Interviewer: The target is a DUF6566 domain-containing protein from Bacteria candidate phyla.

Target sequence: MVQRKIFPAYGGYNVAVASEQMKDGKWAAVATITHSTGTGQRIIDLPIPNQRFETEEEAERSVVKMAMEWIDRNAPSEESGDPAKVA

Starting minibinder: MSKSERRKLRDLARLLRRVAKKFDPDDALEYIHLILQAFFGVSSEVFKPIMKKYRKSIDELIDKIIDFLAKHGLFNVGDEVNQEEFRKFILGLN

Predicted starting complex, target first:
């Protein structure tokens, strides 16, 4: 059965995930990122890994991790106004 | 269609064309389907005949997907596409 999951991340980003079992019995997944701003929503051109996984959970976890790492690298740094920067 | 809606469709088209360039046709179609499932809930049952029709013309498929989304006002991630309308439009049926 094919599933998708959509969840908000920080900084106005949203992550949508889908996965499917391939013919060889392994799993492929994608994570897609959208970014909402005052001017509308943008779809982020995220690279899709050329990788298959043994389970649905591994596939989803891997692509979500990649998406969240992208958001960390590319989100405006102001969202990270941690106490460490105050000092 | 608004400026932000045109931009979102252009973003999606760019993503789909990158997939078409990166993978061989069968894998490209699988990943295009996964992207459409993630954004709009396009089912595997609906997309299977589409894969068969467009295996050698993925750029044409991408154009039709974008045209459908524009015509039906489907710009938000999480919008549910009407599966039968999508199938008919992409396959060129009435």
């Amino acid at each position: 059965m094919v599933q998708r999951k959509i969840f908000p991340a920080y900084g106005g980003y949203n992550v949508a995930v889908a996965s499917e079992q391939m013919k060889d019995g392994k799993w492929a997944a994608v994570a897609t990122i959208t970014h909402s701003t005052g001017t509308g929503q943008r779809i982020i051109d995220l690279p899709i890994p050329n990788q298959r996984f043994e389970t649905e959970e591994e596939a989803e976890r891997s692509v979500v991790k990649m998406a969240m790492e992208w958001i960390d690298r590319n989100a405006p740094s102001e969202e990270s106004g941690d106490p460490a920067k105050v000092a | 269609m608004s400026k932000s809606e045109r931009r979102k469709l252009r973003d999606l088209a760019r993503l789909l064309r990158r997939v078409a360039k990166k993978f061989d046709p069968d894998d490209a179609l699988e990943y295009i389907h996964l992207i459409l499932q993630a954004f709009f809930g396009v089912s595997s049952e609906v997309f299977k005949p589409i894969m068969k029709k467009y295996r050698k013309s993925i750029d044409e498929l991408i154009d039709k997907i974008i045209d459908f989304l524009a015509k039906h006002g489907l710009f938000n991630v999480g919008d549910e596409v009407n599966q039968e309308e999508f199938r008919k439009f992409i396959l060129g049926l009435n």

Designer: The structures and outcomes discussed here are a model's predictions, plausible but unconfirmed by measurement.

Interviewer: The first trial makes binder mutations K22Y, F23W and I35Y. On the target, K22 hydrogen-bonds to the I48 backbone, F23 rests against I48 and N50, and I35 against T32 and I48. What happens?

Designer: The variant is predicted to bind far worse and has no reliable pose, so the start remains the incumbent, the design each trial builds on. Larger side chains may crowd target I48.

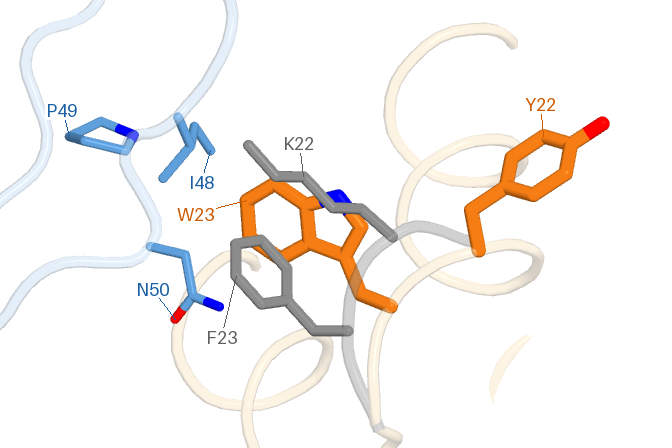
F23W and K22Y are overlaid on the earlier pose near target I48, P49 and N50, with old side chains gray, new ones orange and target residues blue. In every panel, a dashed line is a polar contact in that particular model; the text goes by what most predictions agree on, which may be fewer bonds.

Interviewer: What about K22M, D27Y and F40W? Alongside K22's hydrogen bond, D27 forms a salt bridge with target R52, and F40 grazes target R4.

Designer: They underperform badly in silico, leaving placement uncertain. Methionine cannot donate lysine's hydrogen bond and tyrosine lacks aspartate's charge, so lost polar contacts may contribute.

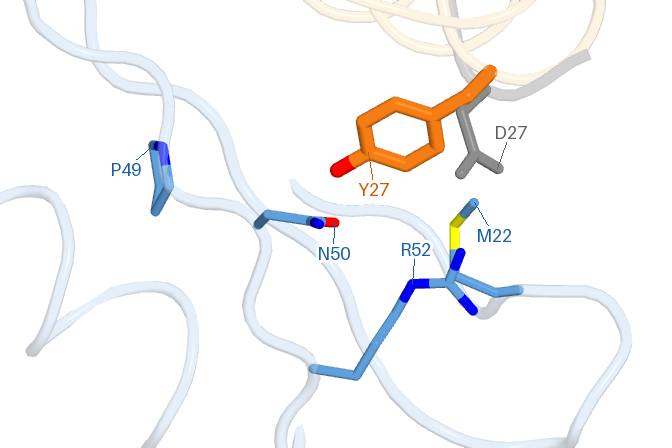
D27Y is shown with target M22, P49, N50 and R52.

Interviewer: Next come D11Y, Q37F, F40S and F75N. D11 bonds to target R42 and the I43 backbone, Q37 to the target's Q3 backbone. F40 and F75 skim target R4 and Q41, respectively.

Designer: These are predicted to impair binding severely. No dependable pose emerges, perhaps because aromatic rings replace two bonding polar groups.

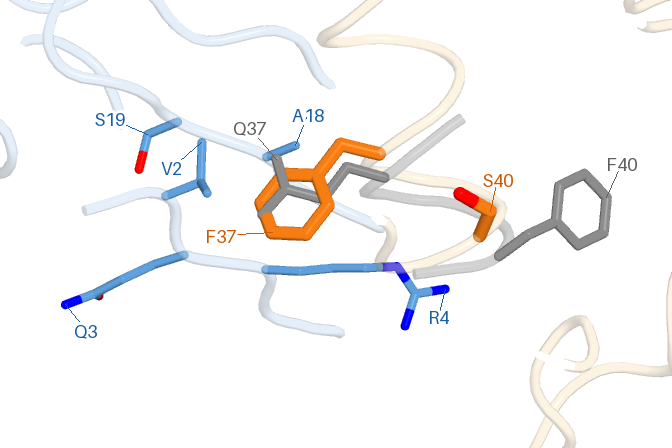
Q37F and F40S are shown with target V2, Q3, R4 and A18.

Interviewer: And R14M, L15N, E30S and V77I? R14 pairs with target D45, which L15 brushes, while E30 meets target M22 and V77 target T34.

Designer: Predicted binding is much worse, with no settled pose. Removing arginine's charge or making a leucine polar could each hurt.

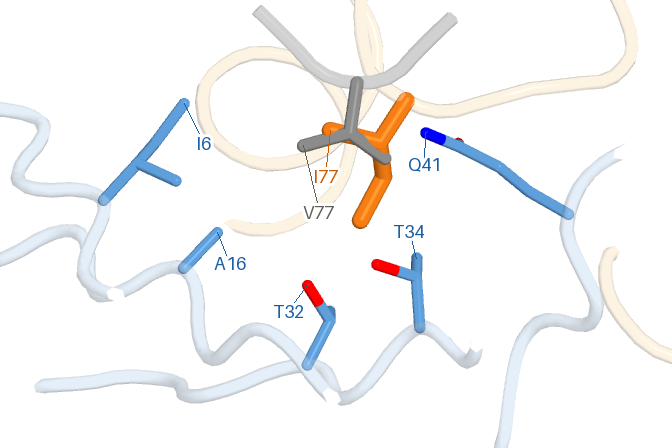
V77I appears with target I6, A16, T34 and Q41.

Interviewer: How do K8G, Q37L, D79E and E80K fare? K8 hydrogen-bonds to target Q41, Q37 lies against target V2 and A18, and E80 pairs with target R4, which D79 grazes.

Designer: They perform about the same in silico, so the incumbent stays. G8 keeps little contact and K80 puts a like charge near target R4, but L37 packs against target V2, R4 and A18. Gains and losses may cancel.

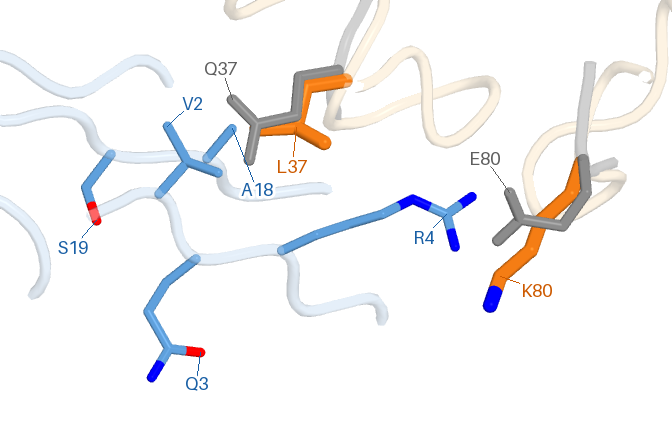
Q37L and E80K appear with target V2, R4 and A18.

Interviewer: Take L15I, Q37Y, G78K and E80R. L15 lightly contacts target D45, and the other three all bond to target R4.

Designer: That combination underperforms heavily in silico. Y37 reaches target V2, Q3 and A18, but those R4 bonds disappear, as does binder D11's salt bridge. Added positive charge probably suits a loop facing arginine poorly.

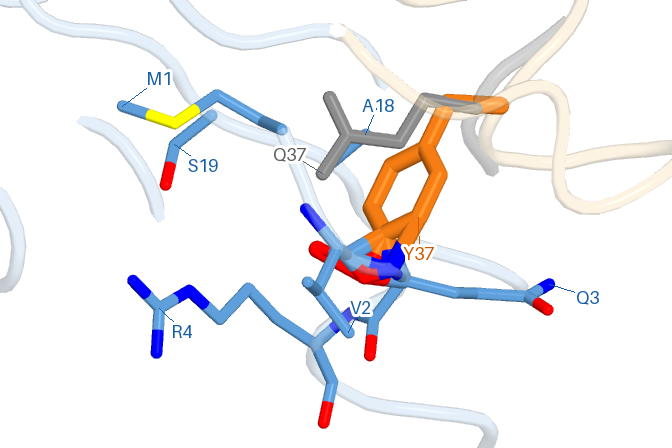
Q37Y is drawn with target V2, Q3, R4 and A18.

Interviewer: What of K22I, L34V and I35L? K22 and I35 contact target I48, while L34 covers target strand residues A18, S19 and A28 through V30.

Designer: The design is predicted to bind far worse and cannot be placed reliably. Valine may be too short for that patch, and isoleucine cannot replace lysine's hydrogen bond.

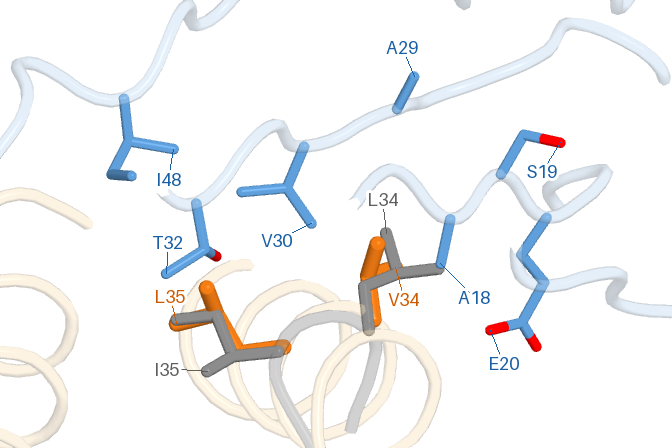
L34V and I35L are drawn with target A18, V30, T32 and I48.

Interviewer: Then R7S, R14A, L34F and Q37L? R7 lies against target R42, R14 pairs with target D45, and L34 and Q37 share target A18.

Designer: They are predicted to impair binding greatly, with no trustworthy pose. Q37L also appears in the neutral trial, so suspicion falls on the others, perhaps phenylalanine's bulk or the missing salt bridge.

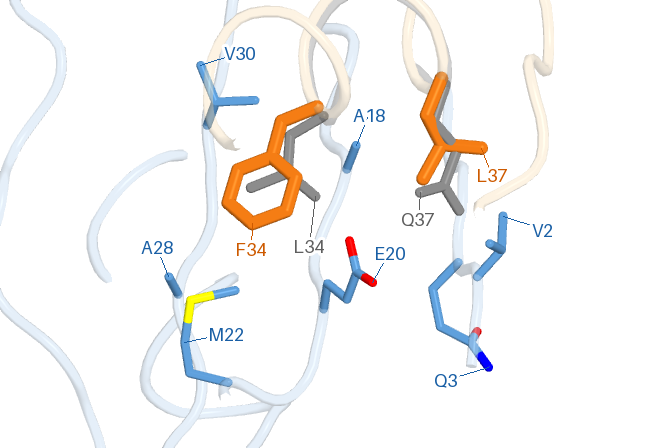
L34F and Q37L are shown with target V2, A18, E20 and V30.

Interviewer: Consider R7N, L15I, H33Y and A38Q. R7 and L15 sit by target R42 and D45, H33 hydrogen-bonds to target E20, and A38 nestles against target A16.

Designer: This variant underperforms sharply in silico, and its pose is unresolved. Glutamine may not fit where alanine faces the strand.

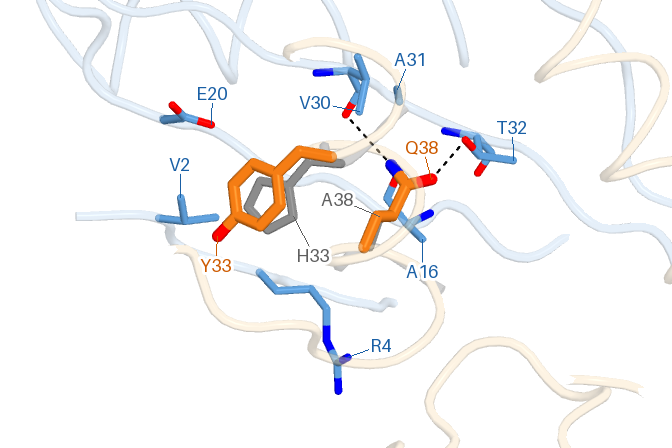
A38Q and H33Y are shown with target R4, A16 and E20.

Interviewer: And K22Y, I35Q, A38Q and G78Y? K22 and I35 touch target I48, while the A38 and G78 backbones bond to target R4.

Designer: These too are predicted to bind much worse, without a clear pose. Crowding and lost hydrophobic packing are both plausible.

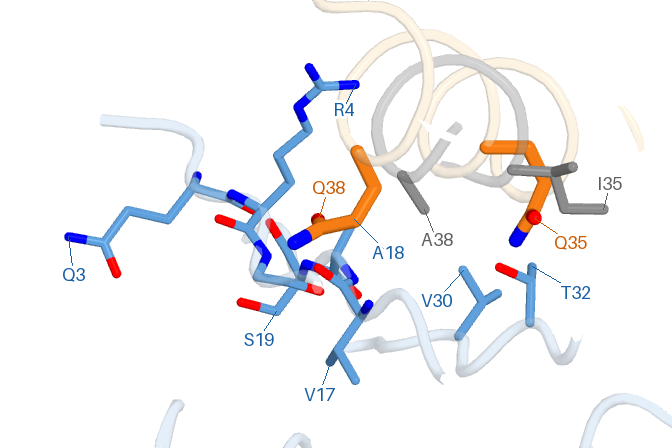
A38Q and I35Q are overlaid on the earlier pose near target R4, A18, V30 and T32.

Interviewer: What about R7K, K8M and F23E? R7 touches target R42, K8 target Q41 and I43, and F23 target I48 and N50.

Designer: The variant outperforms in silico and becomes the incumbent. K7 stays beside target R42, M8 keeps target I43, and E23 has no steady partner. Binder R14, L15 and R18 gain packing against target D45, I48 and L46, so the first helix may sit better.

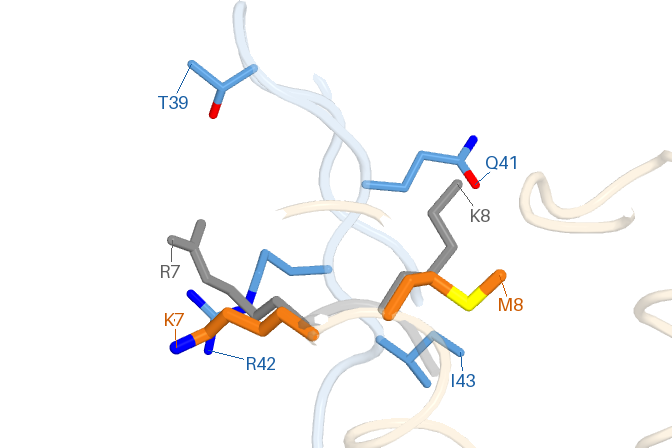
K8M and R7K appear with target Q41, R42 and I43.

Interviewer: Next are L34M, F39P and F40R. L34 covers its strand patch, F39 meets target A16, T32, T34 and I43 and bonds to R4, and F40 brushes that arginine.

Designer: They are predicted to bind worse and are dropped. M34 keeps the patch and adds target E20, but P39 makes only glancing contacts. Proline may also distort the helix.

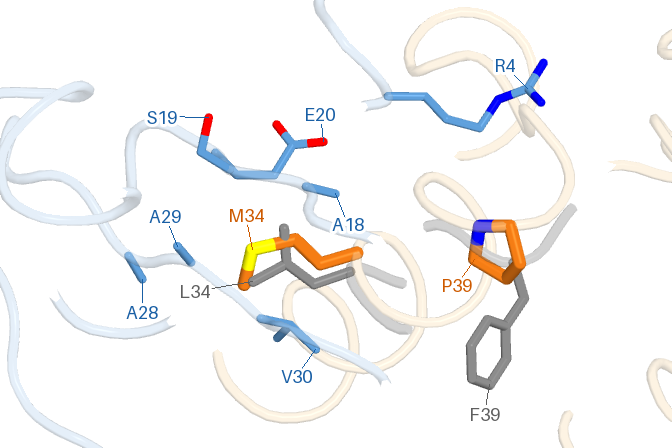
L34M and F39P appear with target R4, A18, E20 and V30.

Interviewer: How about D27Y, Y31L and G41Y? D27 bonds to target N50 and R52, Y31 touches target I48, N50 and the Q51 backbone, and G41 skims target R4.

Designer: They underperform by a wide margin in silico, with no reliable placement. Both trials containing D27Y fare poorly, suggesting its salt bridge matters, though neither isolates it.

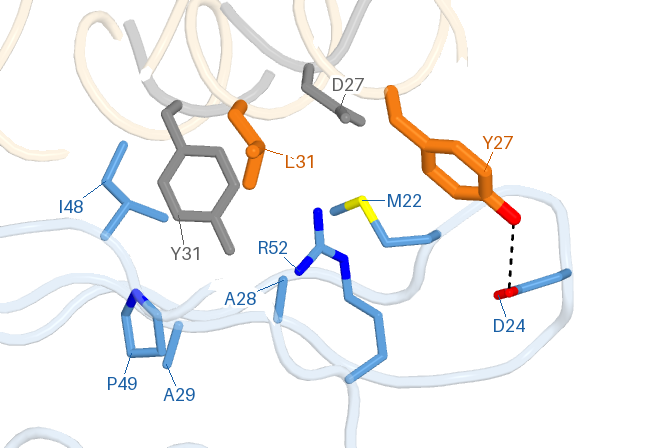
Y31L and D27Y are drawn with target M22, A28, I48 and R52.

Interviewer: And E45D, K71E and G73K, at binder positions without steady target contact?

Designer: They are predicted to impair binding. The new residues have no steady partners either, and the first helix loses some packing, but the contacts do not explain why.

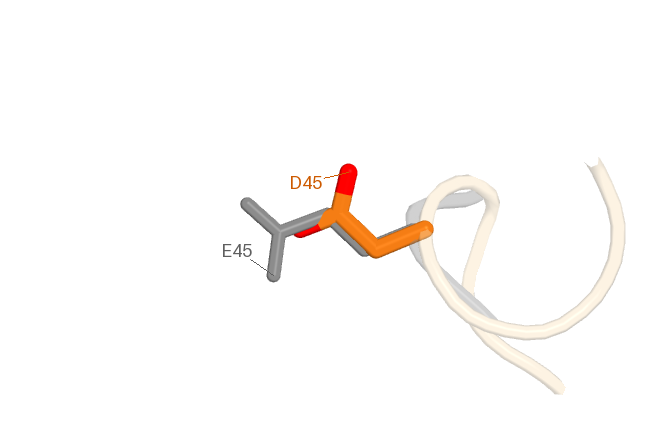
E45D is shown with no target residue near enough to draw.

Interviewer: What do E30Q, Y31T and I35S do? E30 lies against target M22, and Y31 and I35 against target I48.

Designer: The result is predicted to bind far worse. Q30 keeps its contact, but T31 and S35 scarcely reach the target. Small polar side chains probably leave its hydrophobic surface poorly covered.

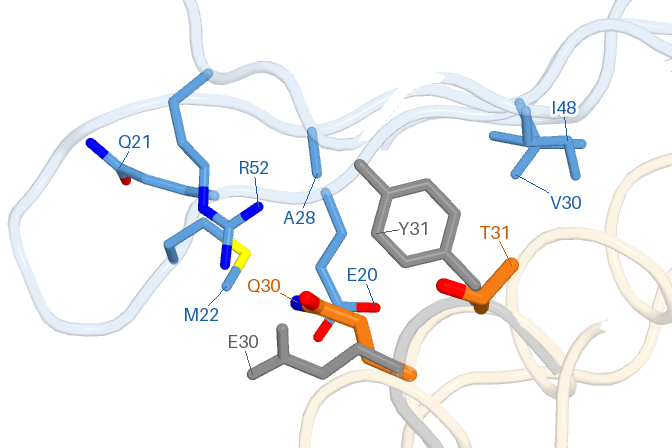
Y31T and E30Q are shown with target M22, A28, V30 and I48.

Interviewer: Now M8K and E23F, both reversions, join Q37I and F39R. M8 touches target I43, E23 has no steady partner, Q37 meets target V2, R4 and A18, and F39 lies across the strands.

Designer: This design is predicted to bind better and becomes the incumbent. R39 forms a salt bridge with target D45, keeping its backbone bond to target R4, while I37 packs against target R4 and A18. K8 bonds to the target's Q41 backbone, and F23 regains target I48 and N50. Together these may outweigh lost contacts with target R42.

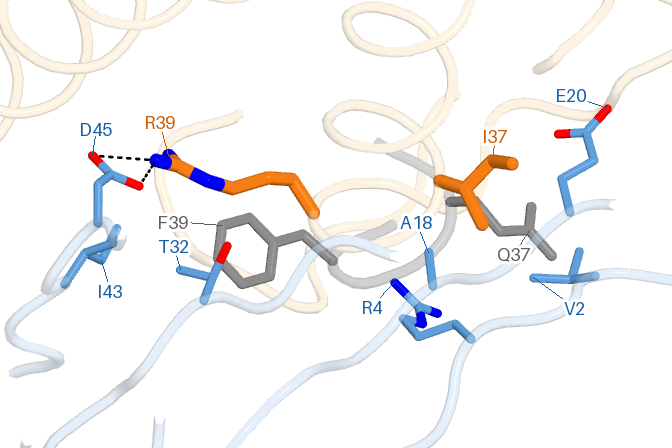
F39R and Q37I are shown with target R4, A18, I43 and D45.

Interviewer: What about I37E, S44H, F75K and V77W? I37 meets target R4 and A18, S44 grazes target E20, F75 grazes target I43, and V77 contacts target T34, Q41 and I43.

Designer: They underperform severely in silico. H44 bonds to target E20, but E37 brings a like charge near that glutamate, and W77 retains only target I43. Repulsion and a loosened loop are likely contributors.

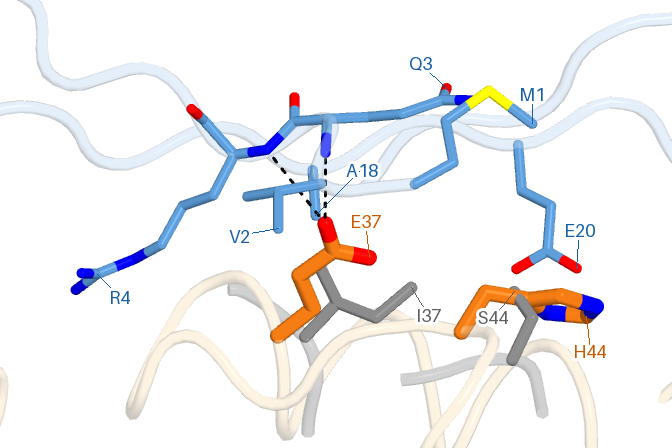
I37E and S44H appear with target Q3, R4, A18 and E20.

Interviewer: And R39K, S44D, F75Y and V77Y? R39 pairs with target D45, S44 and F75 skim target E20 and I43, and V77 lies by target T34.

Designer: They are predicted to impair binding greatly, although K39 keeps the salt bridge and Y77 adds target I6 and A16. D44 may repel target E20, and binder F23 and N76 lose contact with target N50 and Q41.

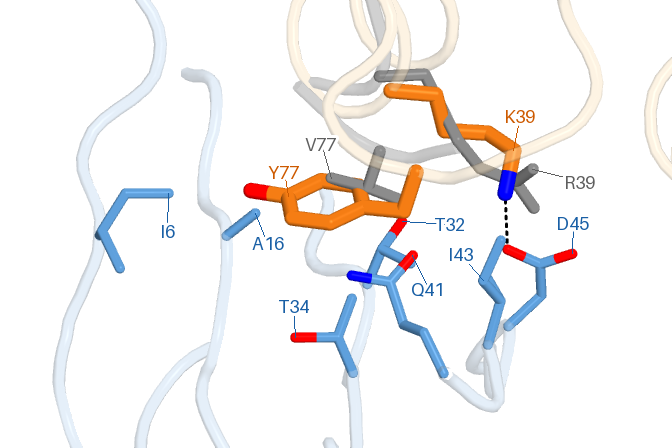
V77Y and R39K appear with target I6, A16, T34, I43 and D45.

Interviewer: Which design is best overall?

Designer: The incumbent, carrying R7K, Q37I and F39R, is predicted to bind far better than the start, with a confidently modelled interface.

Final sequence: MSKSERKKLRDLARLLRRVAKKFDPDDALEYIHLILIARFGVSSEVFKPIMKKYRKSIDELIDKIIDFLAKHGLFNVGDEVNQEEFRKFILGLN

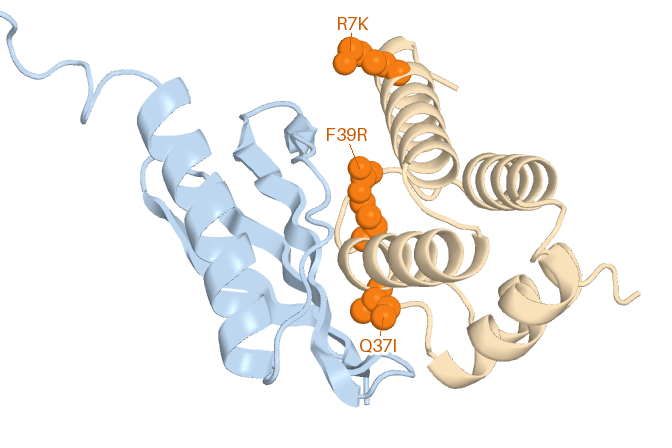
The final complex shows the target in pale blue, the binder in pale orange and side chains that differ from the start as orange spheres.

Interviewer: What does this target want from a binder?

Designer: The mutations come in groups, so individual preferences are inferences. The predictions favor hydrophobic cover: binder F23, Y31 and I35 around target I48, L34 and I37 over target A18 and its neighbors, and V77 against target T34 and I43. They also favor complementary charges, with binder D27, R39 and E80 facing target R52, D45 and R4, plus hydrogen bonds from binder K22 and H33 to the target's I48 backbone and E20.

They disfavor acids near target E20, small polar residues at binder positions 31 and 35, extra bulk at 38 and 78, and proline at 39.